Biochemist: The target is a putative AraC family transcriptional regulator from Enterobacterales, and the binder is a 64-residue minibinder.

Target sequence: MNNQSTFCSELINWIENNINERLHLDDIALKSGYSKWHLQRLFKNNTGISLGLFIKRRKLEFAYNDILTKKDTITEIALNYGFESLQGFTRAFTRRYQFPPSDIRKNRLRE

Starting design: MEYSEEDLELLAFALRRFGIRGVSKETLKKLLDAIYDAAYEEEVYLTDEQAIAALKRIVDRAQQ

The predicted pose of the binder on its target:
Amino acid sequence: MNNQSTFCSELINWIENNINERLHLDDIALKSGYSKWHLQRLFKNNTGISLGLFIKRRKLEFAYNDILTKKDTITEIALNYGFESLQGFTRAFTRRYQFPPSDIRKNRLRE
Amino acid sequence: MEYSEEDLELLAFALRRFGIRGVSKETLKKLLDAIYDAAYEEEVYLTDEQAIAALKRIVDRAQQ
Repeated sequence: MNNQSTFCSELINWIENNINERLHLDDIALKSGYSKWHLQRLFKNNTGISLGLFIKRRKLEFAYNDILTKKDTITEIALNYGFESLQGFTRAFTRRYQFPPSDIRKNRLRE
Repeated sequence: MEYSEEDLELLAFALRRFGIRGVSKETLKKLLDAIYDAAYEEEVYLTDEQAIAALKRIVDRAQQ
């Protein structure tokens, strides 16, 4: 196991523990101890995707689970994960999952 | 946390290779931060070549 792989695993864990924030690149760079340049390069090389895309995808994954399990409104869930608007969240969510968040919530009650 | 001295020297060397001179380490750091902040927000990865091209464009426009 090399140091870069361990670094990325620890950074991913930290991101997930802080996923309910906007997660500015300044904060991630400070936590990592690397420059913004090195951080993004190391992350891309180890994960295959950009840091920003990874974080958006993880936020959407956590939001999907909240839509299924929590009573919060879709707007509240979007804001909890740092999306700036319901519209932006809905577009990103639908692009990722092919259904809008409201459809996913409706379907949670079929059991 | 900021760029290391070695990173800034490497990038300054790369920029000189493309004819861009006279950029202080402080200015270079600020420009790199802006470029990588934009990349993060746009959810893209910039190669070293793309980042250098962006720096060159910014400096060229500023020197007109």

How does this design sit on the target?

Structural biologist: Its second helix lies across the site, placing Tyr40 in a hydrophobic patch around target Leu25, Ile28, Leu51 and Ile55. Binder Tyr3, Asp7, Tyr36 and Asp48 surround target Trp37, while binder Asp37 and Glu43 form salt bridges with target Lys36 and Lys56. All structures and binding changes here are computed, and none is confirmed by measurement.

Biochemist: Evaluate the effect of the binder mutation Tyr36Phe on affinity.

Structural biologist: Predicted affinity increases, making this candidate the parent, the design that further mutations build on. Phenylalanine keeps the contact with target Trp37 and the backbone hydrogen bond to Gln40, and adds packing against target Lys36 and Gln40. Binder Leu32 also reaches that tryptophan. The ring may settle better without its hydroxyl.

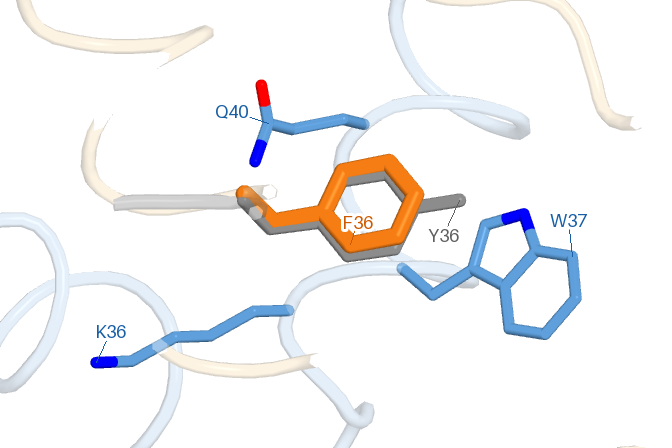
Tyr36Phe beside target Lys36, Trp37 and Gln40, with the old side chain gray, the new one orange and target residues blue. Throughout, dashed lines are the polar contacts of just the one model drawn; the discussion ignores those that don't recur across predictions.

Biochemist: Does Lys30Glu + Ala34Glu + Phe36Tyr enhance affinity over the parent?

Structural biologist: No, predicted affinity is greatly diminished, and no reliable pose emerges. Binder Lys30 and Ala34 have no lasting target contacts in the parent. Restoring the hydroxyl at 36 reverses a favorable change, though the glutamates may also contribute.

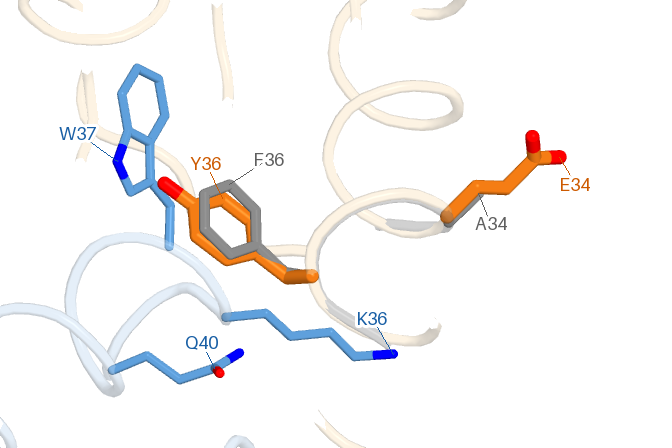
Phe36Tyr + Ala34Glu overlaid on the parent's pose, with target Lys36, Trp37 and Gln40.

Biochemist: Explain whether Asp33Glu + Phe36Val + Tyr45Trp gains or loses affinity.

Structural biologist: It loses heavily in the prediction and cannot be placed with confidence. In the parent, these residues cover target Lys36, Trp37, Gln40, Arg41 and Lys44. Shrinking one and enlarging two may spoil the fit, but their effects are inseparable.

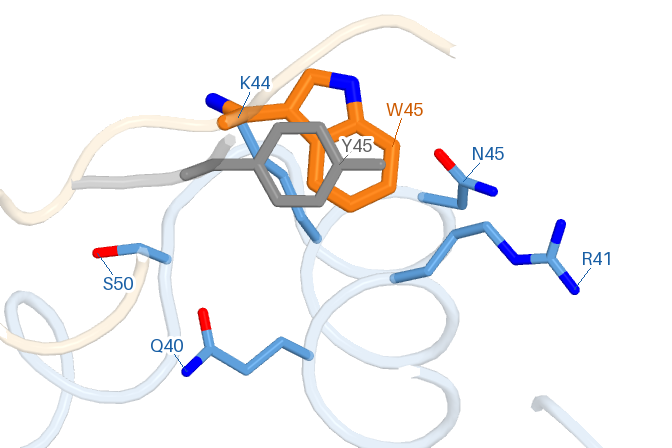
Tyr45Trp with target Gln40, Arg41, Lys44, Asn45 and Ser50.

Biochemist: Does Asp33Thr push affinity up or down?

Structural biologist: Sharply down, by prediction, leaving the binding mode uncertain. Binder Asp33 rests against target Lys36, so its negative charge probably matters. Threonine is neutral, and its branching also suits helices poorly.

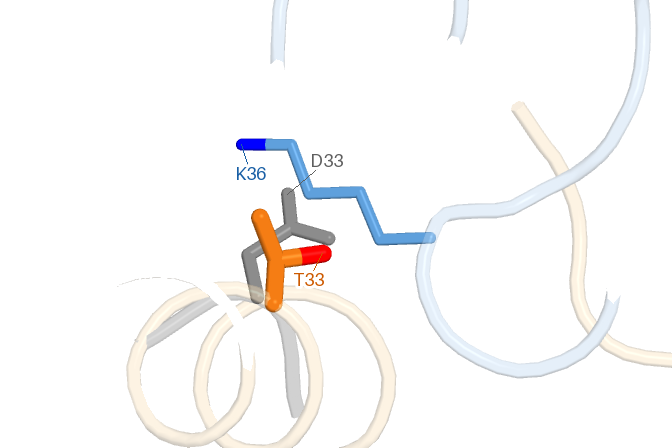
Asp33Thr overlaid on the parent's pose, with target Lys36.

Biochemist: Evaluate Tyr40Phe + Glu43Gly + Asp48Pro.

Structural biologist: Computed affinity decreases steeply, with no dependable pose. The mutations alter contacts with the target's hydrophobic patch, Lys56 and Trp37 together. Proline cannot reproduce binder Asp48's hydrogen bond to target Trp37 or its salt bridge with Arg41, which is one possible cause.

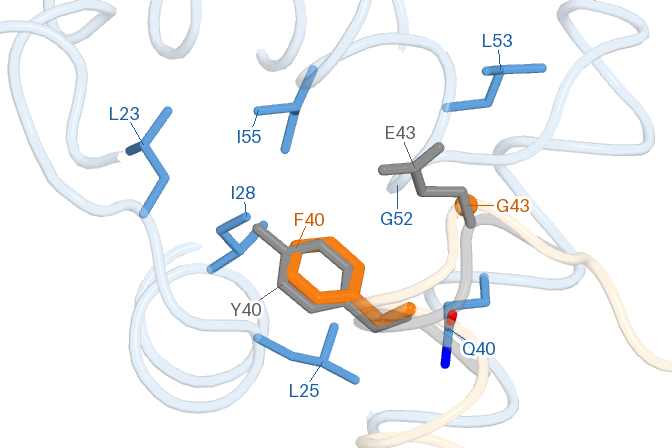
Tyr40Phe + Glu43Gly with target Leu23, Leu25, Ile28, Gln40, Gly52, Leu53 and Ile55.

Biochemist: Does Tyr45Asp show enhanced affinity?

Structural biologist: No, modelled affinity is diminished. Tyrosine lies against target Gln40, Arg41 and Lys44. Aspartate gives up Arg41 while gaining a salt bridge with Lys44 and a hydrogen bond to the backbone of target Ser50. The ring's broad packing seems worth more than those polar bonds.

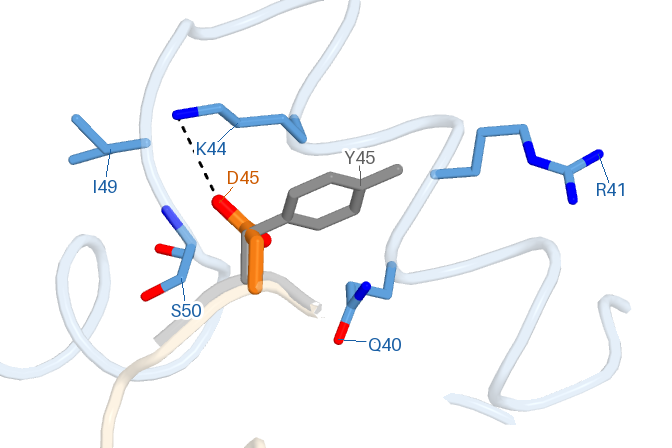
Tyr45Asp with target Gln40, Arg41, Lys44, Ile49 and Ser50.

Biochemist: Does Met1Pro + Tyr40Phe gain or lose affinity?

Structural biologist: It gains predicted affinity and becomes the parent. Proline keeps methionine's contacts with target Ala29 and Leu30, trading a backbone hydrogen bond for packing against target Gly33 and Tyr34. Phenylalanine loses the hydrogen bond to target Leu23's backbone but still occupies the hydrophobic patch. The backbone bond to target Gln40 shifts from binder Phe36 to Leu46, and binder Tyr45 leaves target Arg41. Either mutation could supply the gain.

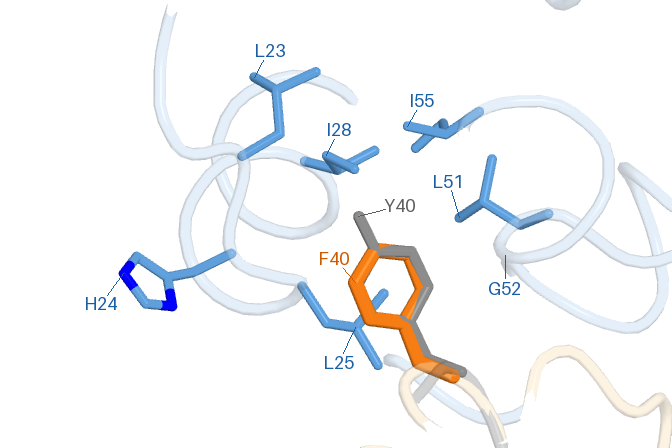
Tyr40Phe with target Leu23, His24, Leu25, Ile28, Leu51, Gly52 and Ile55.

Biochemist: Which way does Arg16Glu + Glu43Gly + Asp60Glu push affinity?

Structural biologist: Up, in the prediction, so all three carry forward. Glycine retains the backbone hydrogen bond to target Ser50 but gives up glutamate's packing and its salt bridge with target Lys56. Binder positions 16 and 60 stay off the interface. Binder Asp7 gains a hydrogen bond to target His38, while binder Leu32 and Asp37 lose some packing. These contacts don't readily explain the gain; glycine may relax the loop.

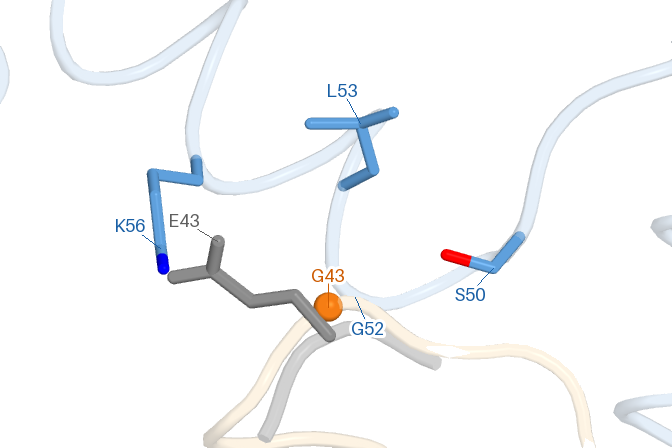
Glu43Gly with target Ser50, Gly52, Leu53 and Lys56.

Biochemist: What is the effect of Leu11Met + Val44Gln + Tyr45Met?

Structural biologist: Predicted affinity decreases greatly, and the placement is unreliable. In the parent, Leu11 touches target Trp37, Val44 grazes target Ser50, and Tyr45 meets target Gln40 and Lys44. Losing the tyrosine is a plausible, unproven cause.

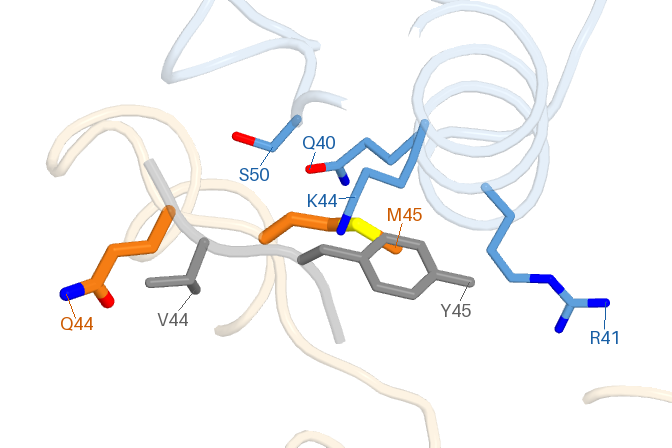
Tyr45Met + Val44Gln with target Gln40, Arg41, Lys44 and Ser50.

Biochemist: Does Glu9Lys + Leu11Ala + Ile20Val enhance affinity?

Structural biologist: Yes, computed affinity is enhanced, and this is the new parent. Alanine drops leucine's contact with target Trp37, but binder Leu32 and Ala51 now reach that ring. A smaller residue may let them close in. Binder positions 9 and 20 have no stable contacts before or after, yet could help indirectly.

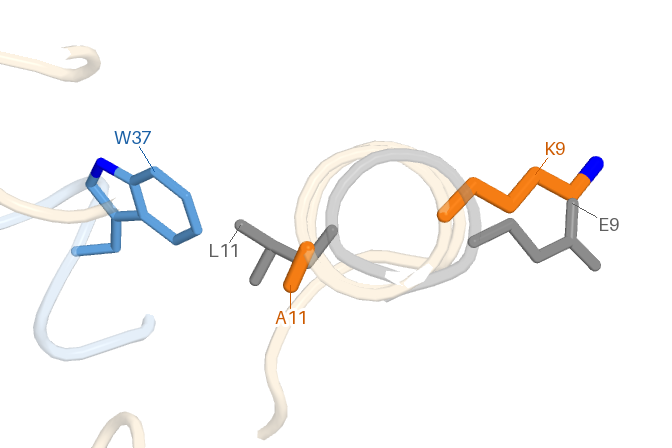
Leu11Ala + Glu9Lys with target Trp37.

Biochemist: Explain whether Ala34Glu + Ile58Ala gains or loses affinity.

Structural biologist: Neither; predicted affinity is about the same, and the parent stays. Neither position engages the target in either form. A salt bridge appears between binder Asp7 and target Arg41 without evident benefit.

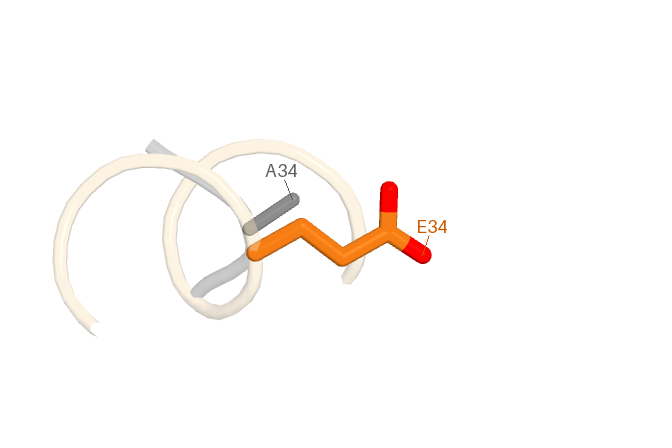
Ala34Glu, with no target residue near enough to draw.

Biochemist: Does Phe13Asp move affinity up or down?

Structural biologist: Neither direction, it seems from the prediction, so the parent is kept. Neither side chain holds a target contact, which probably explains the tolerance. The same Asp7 salt bridge appears.

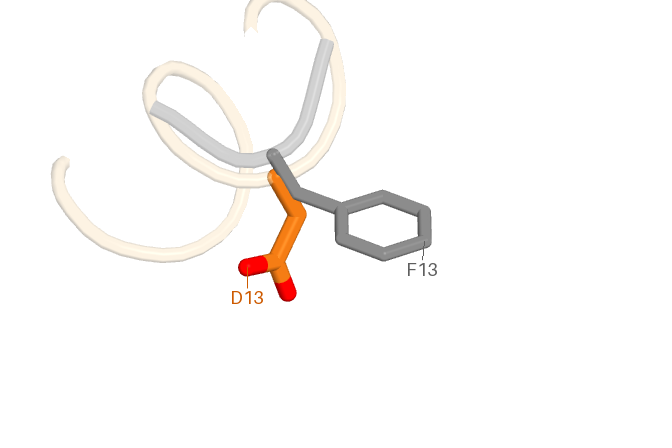
Phe13Asp, with no target residue near enough to draw.

Biochemist: Evaluate Phe40Leu + Gly43Asn + Tyr45Asp.

Structural biologist: Expected affinity decreases sharply, with no convincing pose. Aspartate at 45 is already unfavorable alone. Leucine may also underfill the target's hydrophobic patch, and asparagine may disturb the loop bonded to target Ser50.

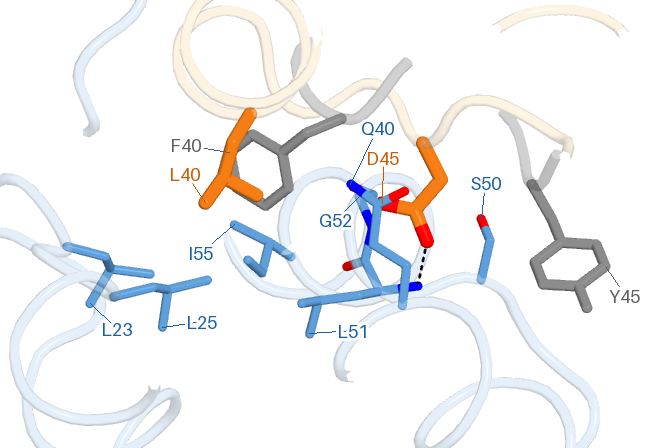
Phe40Leu + Tyr45Asp with target Leu23, Leu25, Gln40, Ser50, Leu51, Gly52 and Ile55.

Biochemist: Does Ser4Asp + Ala14Pro + Asp48Asn improve on the parent?

Structural biologist: No, predicted affinity is much diminished and the pose is unresolved. Binder Ser4 and Ala14 lack steady contacts, but proline could disrupt the first helix. Asparagine also removes the charge pairing binder Asp48 with target Arg41.

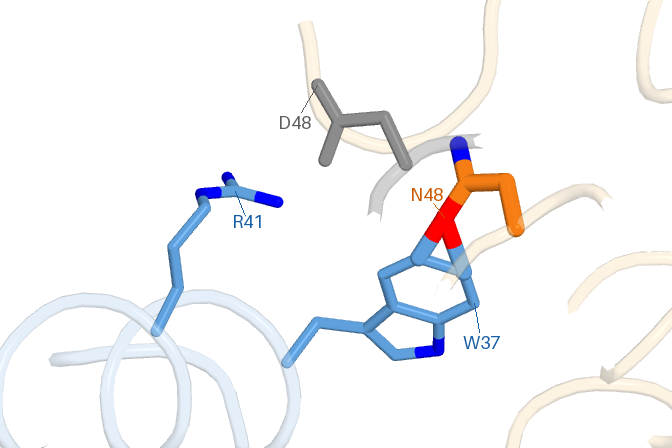
Asp48Asn with target Trp37 and Arg41.

Biochemist: Does Phe36Tyr + Asp37Glu + Asp48Glu gain or lose affinity?

Structural biologist: It loses a great deal of predicted affinity, with no trustworthy pose. The parent's aspartates pair with target Lys36 and Arg41. Longer glutamates may misplace those charges, although the returning hydroxyl at 36 confounds that reading.

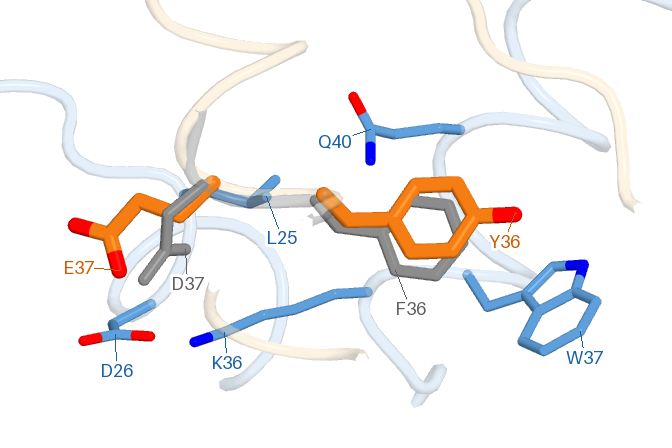
Phe36Tyr + Asp37Glu with target Leu25, Asp26, Lys36, Trp37 and Gln40.

Biochemist: In your opinion, does Ile35Val + Asp48Pro push affinity up or down?

Structural biologist: Far down, as computed, without a settled placement. Binder Ile35 has no persistent target contact, so suspicion falls on losing Asp48's bonds to target Trp37 and Arg41. An effect of valine on the fold remains possible.

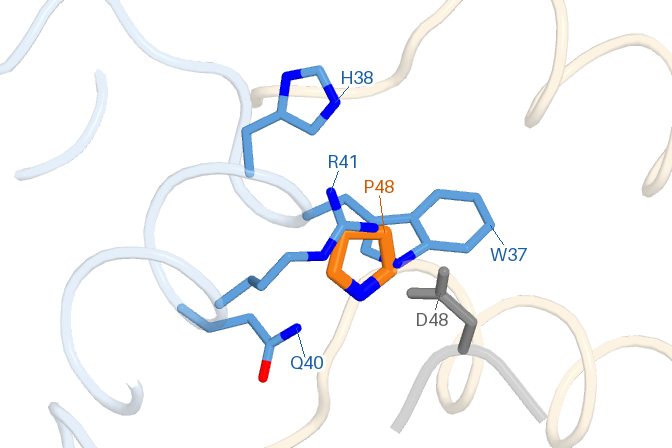
Asp48Pro overlaid on the parent's pose, with target Trp37, His38, Gln40 and Arg41.

Biochemist: Evaluate Pro1Ser + Phe36Tyr + Tyr45Phe.

Structural biologist: Predicted affinity decreases greatly. Serine keeps only target Ala29, losing Leu30, Gly33 and Tyr34, and binder Ala51 leaves target Trp37. Both aromatic replacements retain their partners. Lost packing probably contributes, but the hydroxyl changes may matter too.

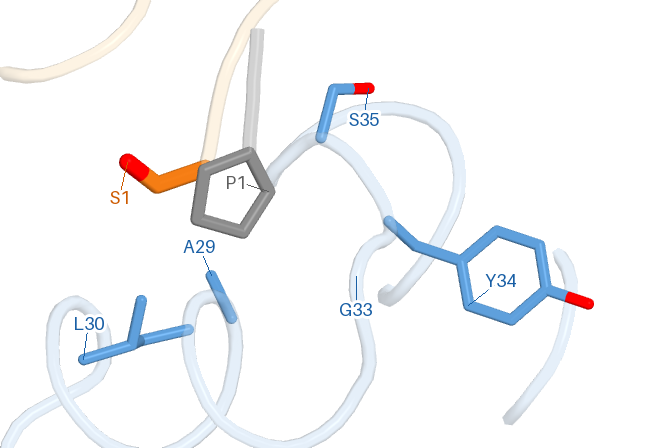
Pro1Ser with target Ala29, Leu30, Gly33, Tyr34 and Ser35.

Biochemist: Which candidate is best overall?

Structural biologist: The one combining Tyr36Phe, Met1Pro + Tyr40Phe, Arg16Glu + Glu43Gly + Asp60Glu and Glu9Lys + Leu11Ala + Ile20Val. Its predicted binding is far better than the starting design's, with a confidently modelled interface.

Final design: PEYSEEDLKLAAFALERFGVRGVSKETLKKLLDAIFDAAFEEGVYLTDEQAIAALKRIVERAQQ

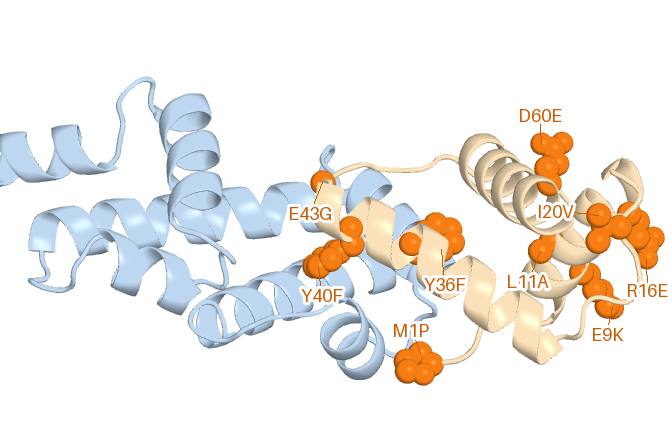
The final complex, with the target pale blue, the binder pale orange and side chains that differ from the start as orange spheres.

Biochemist: What does this target want from a binder?

Structural biologist: The predictions favor enclosing target Trp37, here with binder Tyr3, Asp7, Leu10, Leu32, Phe36, Asp48 and Ala51. They favor aromatic rings along the binder: phenylalanine at 36, phenylalanine at 40 in the hydrophobic patch, and tyrosine at 45 across target Gln40, Arg41 and Lys44. Short acidic side chains suit the target's positive charges, with binder Asp33 and Asp37 at target Lys36, and binder Asp48 at target Arg41. Binder Pro1, Ala11 and Gly43 belong to favorable combinations, though none is assessed alone.

The predictions argue against tyrosine at 36, threonine at 33 and aspartate at 45. Every candidate replacing binder Asp48 also fares badly, although always with other mutations. An extra salt bridge is no guarantee of better predicted binding, especially when it costs aromatic packing.